# Side-chain swaps in a nanobody against a bacterial acetyltransferase

The target was a bacterial GNAT superfamily N-acetyltransferase, possibly one domain of it: MWFVNVAWDGGTHAFLLDTCVDPGRQGEGIGAALVRRATDVTREAGCTWLHVDFEPHLERFYARCGFSPTPAGLLRL

Starting nanobody, numbered sequentially: QVQLVESGGGLVQAEGSLRLSCLVSGDALGVILLGWYRQAPGKQREFVARIFSGGGTNYADSVRGRFTISKDNSKKTLYLQMGSLQPEDTAVYYCRLVSLDSYWGQGTQVTVSS

All structures and binding outcomes here came from computation, not measurement.

## 1. p.Gly30Ile and p.Leu100Ser

With p.Gly30Ile and p.Leu100Ser, predicted binding was disfavoured relative to the parent sequence, the best design so far. Binder Gly30 in CDR1 had grazed the target, while Leu100 in CDR3 had rested on helix residues Ala33 and Leu34. Serine may have covered that hydrophobic patch poorly, but no reliable pose emerged.

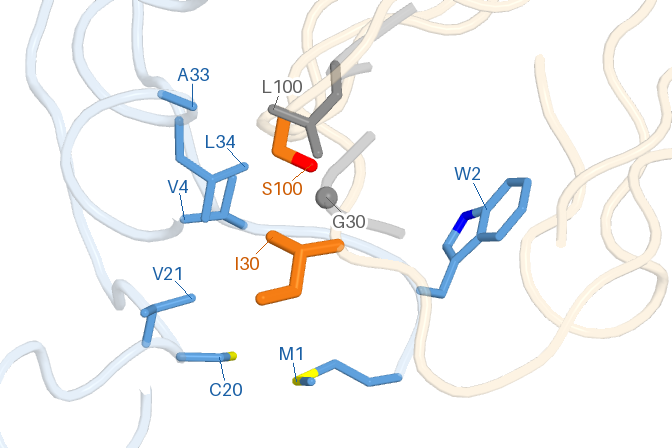
p.Gly30Ile and p.Leu100Ser near target Trp2, Val4, Ala33 and Leu34, with old side chains gray, new ones orange and target residues blue. Throughout, dashed lines are the polar contacts of just the one model drawn; only those that persist from model to model count as bonds in the text.

## 2. p.Gly30Pro, p.Ile32Val and p.Gly54Ser

Swapping in p.Gly30Pro, p.Ile32Val and p.Gly54Ser brought a decline in modelled binding. Binder Ile32 had touched target Val4, Arg37 and Ala38, and Gly54 in CDR2 had hydrogen-bonded to Asn5 and Val6. Proline restricts the backbone and valine has less reach, but the uncertain pose left the cause open.

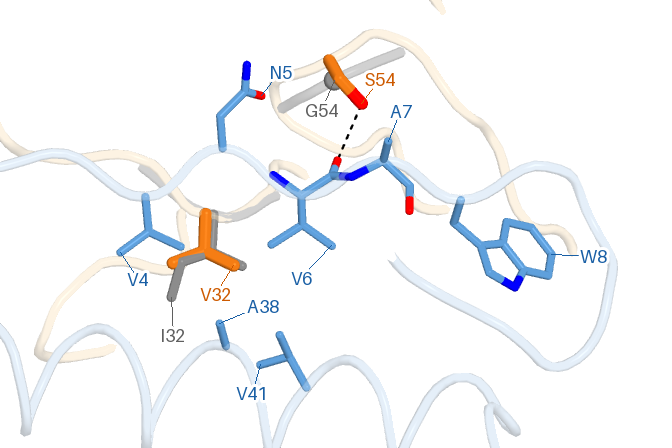
p.Ile32Val and p.Gly54Ser beside target Val4, Asn5, Val6 and Ala38.

## 3. p.Arg50Asp and p.Gly56Leu

For p.Arg50Asp and p.Gly56Leu, the computed verdict was unfavourable, with no dependable pose. In CDR2, Arg50 had leaned on target Ala45 and Gly56 had skimmed Trp8. Short, acidic aspartate perhaps could not replace arginine's long side chain.

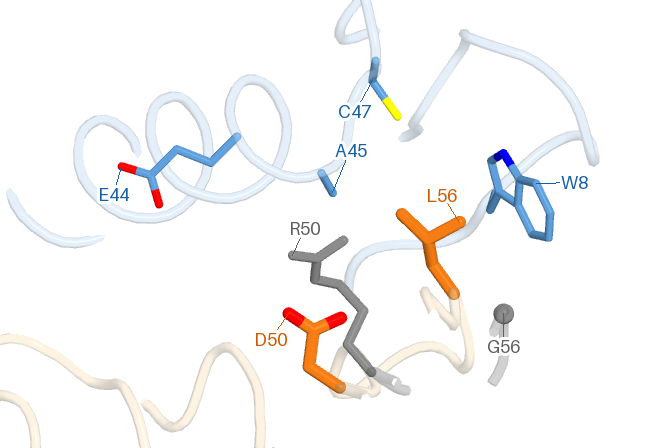
p.Arg50Asp and p.Gly56Leu with target Trp8, Glu44 and Ala45.

## 4. p.Phe52Trp and p.Gly54Ala

Together, p.Phe52Trp and p.Gly54Ala were predicted to make the binder more potent, and this variant became the parent sequence. Binder Phe52 had contacted target Val6 and Trp8. Tryptophan's larger ring also reached Val41, Thr42 and Ala45, bridging strand and helix.

Binder Ala54 kept the backbone bond to target Val6 and traded the bond to Asn5 for packing against Ala7. Binder Ala28 and Val31 also gained backbone bonds to target Trp2. Either swap could have driven the gain.

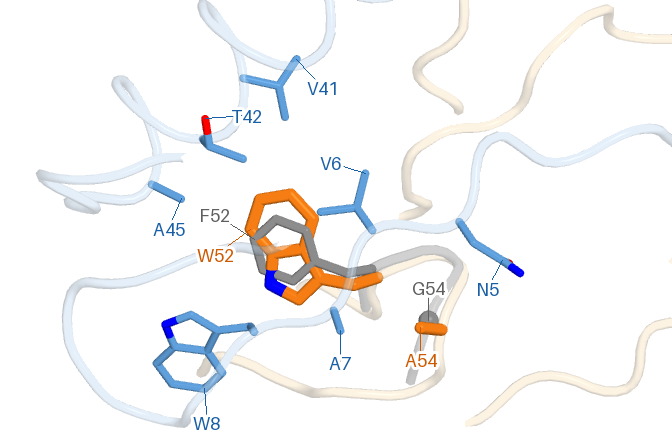
p.Phe52Trp and p.Gly54Ala among target Val6, Ala7, Trp8, Val41 and Ala45.

## 5. p.Gly30Tyr, p.Ser53Gly and p.Gly56Asp

The variant with p.Gly30Tyr, p.Ser53Gly and p.Gly56Asp bound far more strongly in the prediction and became the parent sequence. Binder Tyr30 kept glycine's backbone bond to target Trp2 and added packing against hydrophobic Val4, Ile30 and Leu34.

Binder Asp56 lay against target Trp8 and hydrogen-bonded to its backbone, where glycine had made no lasting contact. Gly53 gave up serine's bonds to the target's Val4 and Val6 backbone, a loss the new contacts may have outweighed.

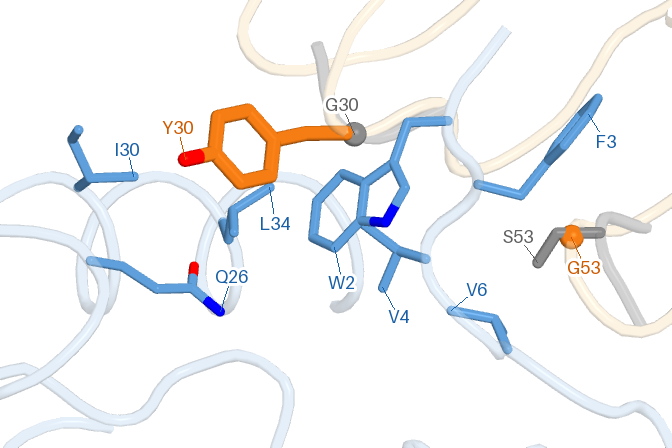
p.Gly30Tyr and p.Ser53Gly near target Phe3, Val4, Ile30 and Leu34.

## 6. p.Leu33Arg and p.Ser102Thr

Under p.Leu33Arg and p.Ser102Thr, the modelled interaction was heavily disfavoured, and no trustworthy pose emerged. Binder Leu33 had sat against target Val41, whereas Ser102 had only brushed Arg37. Placing a charge against valine was plausibly costly.

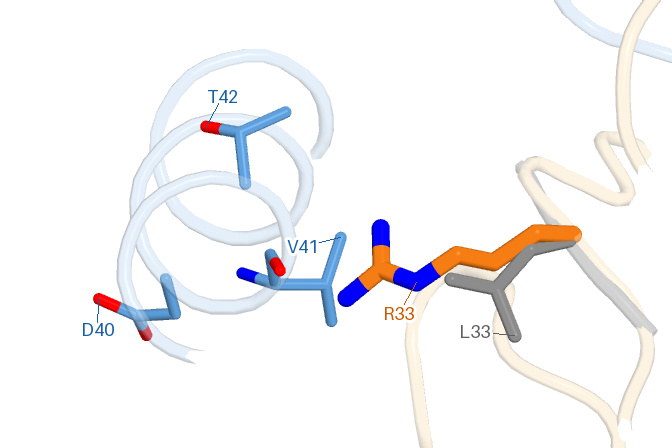
p.Leu33Arg, overlaid on the earlier design's pose, beside target Asp40, Val41 and Thr42.

## 7. p.Ala54Asp and p.Ser102Asp

Introducing p.Ala54Asp and p.Ser102Asp caused a steep decline in predicted binding, although binder Asp102 formed a salt bridge with target Arg37. Binder Asp54 still touched target Ala7 but lost alanine's Asn5 packing and backbone bond to Val6. A carboxylate probably fitted badly so close to the strand.

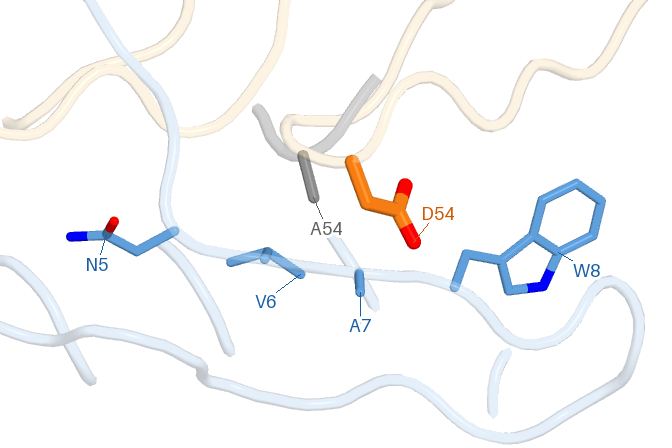
p.Ala54Asp beside target Asn5, Val6 and Ala7.

## 8. p.Ala28Tyr and p.Ala54Ile

The computed verdict on p.Ala28Tyr and p.Ala54Ile was strongly unfavourable. The binder's alanines had made backbone bonds, Ala28 to target Trp2 and Ala54 to Val6. Bulkier residues may have obstructed that close approach, though the pose was too uncertain to tell.

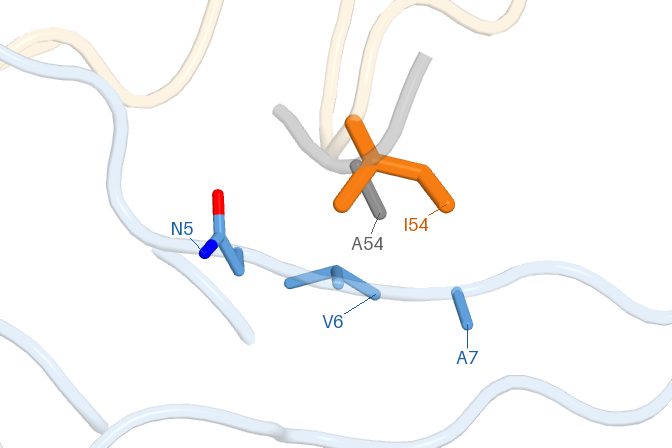
p.Ala54Ile against target Asn5, Val6 and Ala7.

## 9. p.Val31Leu and p.Thr57Arg

The swaps p.Val31Leu and p.Thr57Arg were expected to leave the binder far less potent, with no convincing pose. Binder Val31 had paired with the backbone of target Trp2 and Val4 and touched Phe3, while Thr57 had only grazed Trp8. Leucine lacks valine's strand-favouring beta branch, which may have mattered.

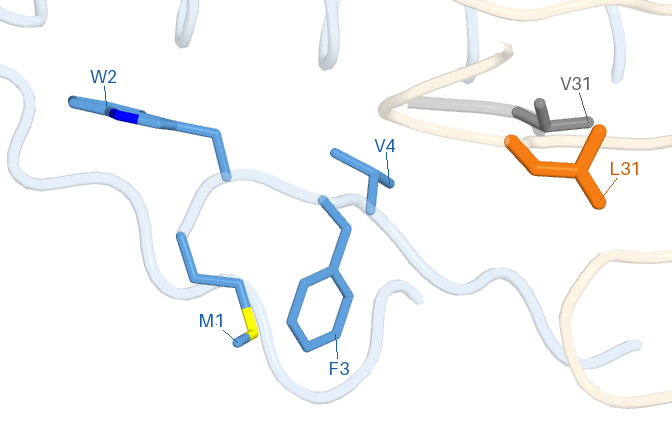
p.Val31Leu alongside target Met1 through Val4.

## 10. p.Val31Thr, p.Leu34Phe and p.Leu100Ile

The variant carrying p.Val31Thr, p.Leu34Phe and p.Leu100Ile was modelled as binding much less strongly. Binder Thr31 and Phe34 kept their predecessors' contacts, though threonine brought a polar hydroxyl near target Phe3. Binder Ile100 lost target Ala33 but gained a backbone hydrogen bond to Arg37. Elsewhere, binder Tyr30 lost target Val4 and Trp52 lost Trp8, suggesting a shifted fit.

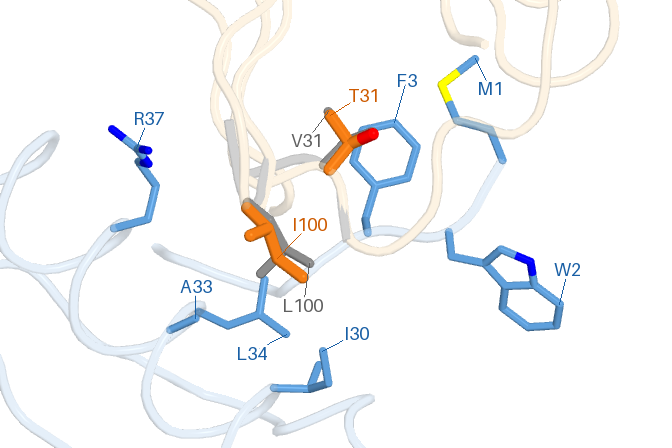
p.Val31Thr and p.Leu100Ile with target Phe3, Ala33, Leu34 and Arg37.

## 11. p.Tyr30Phe, p.Trp52Phe and p.Gly53Ser

With p.Tyr30Phe, p.Trp52Phe and p.Gly53Ser, predicted binding was sharply disfavoured. Binder Phe30 no longer reached target Ile30, and Phe52 lost Val41 and Thr42. Ser53 restored its bonds to the target backbone, apparently too little to offset the reduced helix coverage.

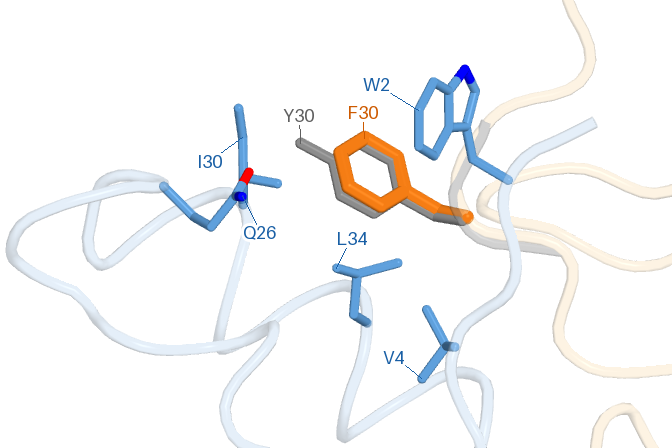
p.Tyr30Phe near target Val4, Gln26, Ile30 and Leu34.

## 12. p.Asn58Phe and p.Ser99Gly

Making p.Asn58Phe and p.Ser99Gly led to a decline in computed binding. Binder Phe58 met target Trp8 as asparagine had, and Gly99 gained a backbone hydrogen bond to Arg37. Losses elsewhere may have counted for more: binder Tyr37's hydrogen bond to target Glu44 and Arg50's contact with Ala45.

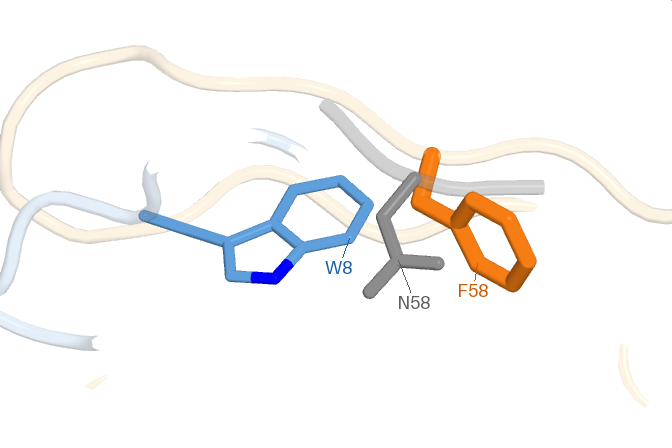
p.Asn58Phe beside target Trp8.

## 13. p.Val31Ile and p.Ser102Asp

For p.Val31Ile and p.Ser102Asp, the predicted verdict was favourable, and both entered the parent sequence. Binder Ile31 kept the backbone bonds to target Trp2 and Val4 and extended its packing from Phe3 to Met1 and Trp2. Being both beta-branched and nonpolar, unlike leucine or threonine, probably helped. Binder Asp102 only brushed target Arg37 here, although neither swap was tested alone.

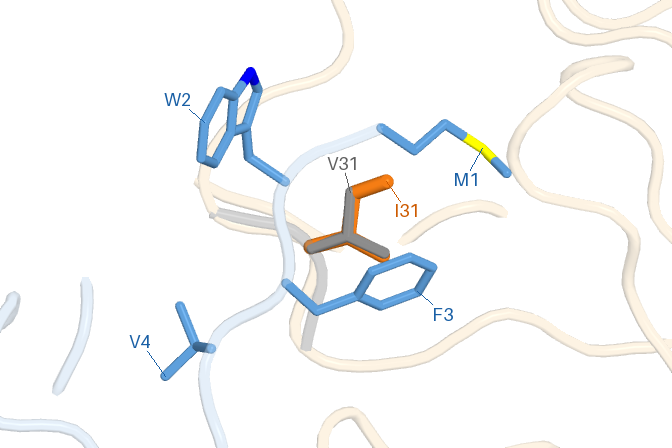
p.Val31Ile against target Met1 through Val4.

## 14. p.Arg50Ile and p.Thr57Asn

In the prediction, p.Arg50Ile and p.Thr57Asn rendered the binder much less potent. Binder Ile50 lost arginine's contact with target Ala45, while Asn57 stayed as marginal to Trp8 as threonine. Arginine's reach may have mattered, but the contacts hardly explained so large a drop.

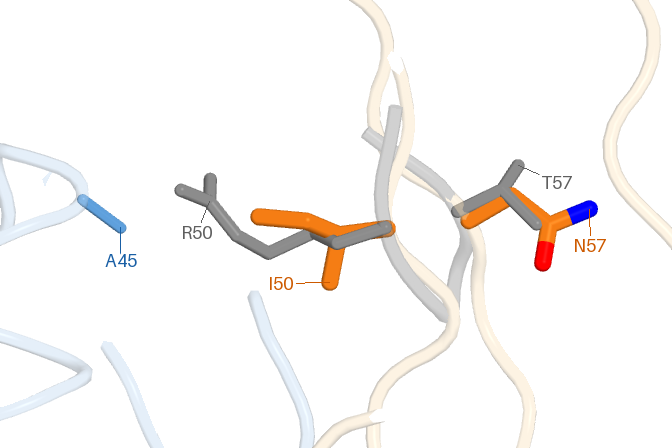
p.Arg50Ile and p.Thr57Asn with target Ala45.

## 15. p.Leu34Met and p.Asp101Asn

The p.Leu34Met and p.Asp101Asn variant was predicted to bind about as strongly as the parent sequence, which was retained. Binder Met34 offered target Phe3 a similar hydrophobic contact to leucine's. Binder residue 101 scarcely met target Arg37, charged or not.

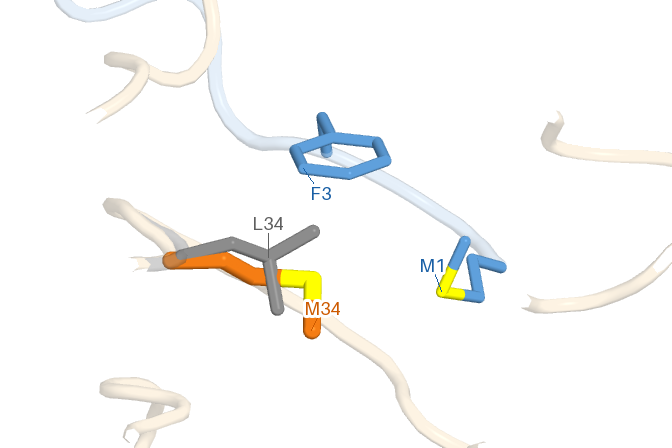
p.Leu34Met near target Met1 and Phe3.

## 16. p.Leu29Glu and p.Asp56Thr

Under p.Leu29Glu and p.Asp56Thr, the computed interaction was disfavoured. Binder residue 29 stayed peripheral to target Trp2. Binder Thr56 kept the hydrogen bond to target Trp8's backbone but lost the packing there, and Val98 lost touch with target Arg37. Either loss may have contributed.

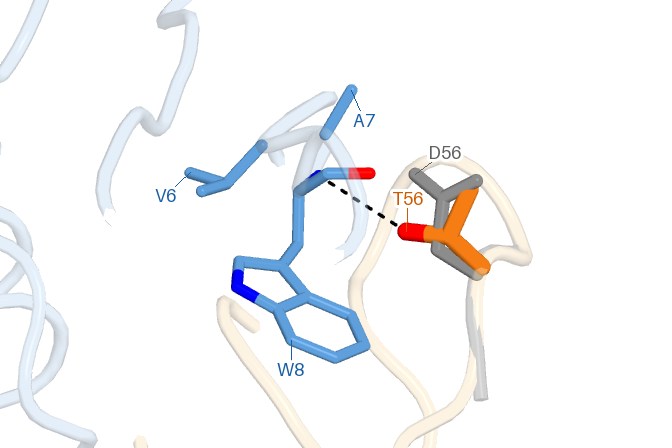
p.Asp56Thr beside target Val6, Ala7 and Trp8.

## What the target wanted

The best design was variant 13: QVQLVESGGGLVQAEGSLRLSCLVSGDALYIILLGWYRQAPGKQREFVARIWGAGDTNYADSVRGRFTISKDNSKKTLYLQMGSLQPEDTAVYYCRLVSLDDYWGQGTQVTVSS

It carried p.Gly30Tyr, p.Val31Ile, p.Phe52Trp, p.Ser53Gly, p.Gly54Ala, p.Gly56Asp and p.Ser102Asp. Its predicted binding far surpassed the starting nanobody's, with moderate confidence in the interface.

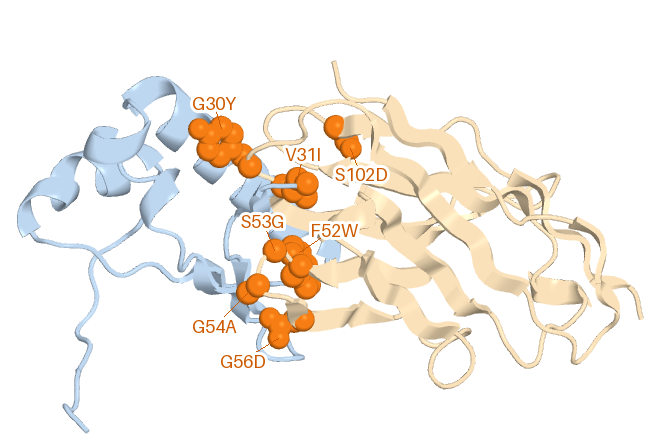
The final complex, with target pale blue, binder pale orange and changed side chains as orange spheres.

The predictions favoured a binder whose backbone paired with target Trp2, Val4 and Val6. Along that strand they preferred a beta-branched hydrophobe at binder position 31, small residues at 53 and 54, and aspartate at 56 beside target Trp8. Large aromatics, binder Tyr30 and Trp52, linked the strand to the target's helical surface.

The best design also kept binder Ile32, Leu33, Val98 and Leu100 against the target's helix from Ala33 to Val41, and long Arg50 against Ala45. Binder Tyr37 and Arg96 supplied polar partners for target Glu44.

Since swaps always came in groups, the cautions remained inferences. The predictions argued against bulk or charge at binder position 54, charge at 33, shorter residues at 50, smaller rings at 30 and 52, and giving up backbone pairing for a peripheral salt bridge.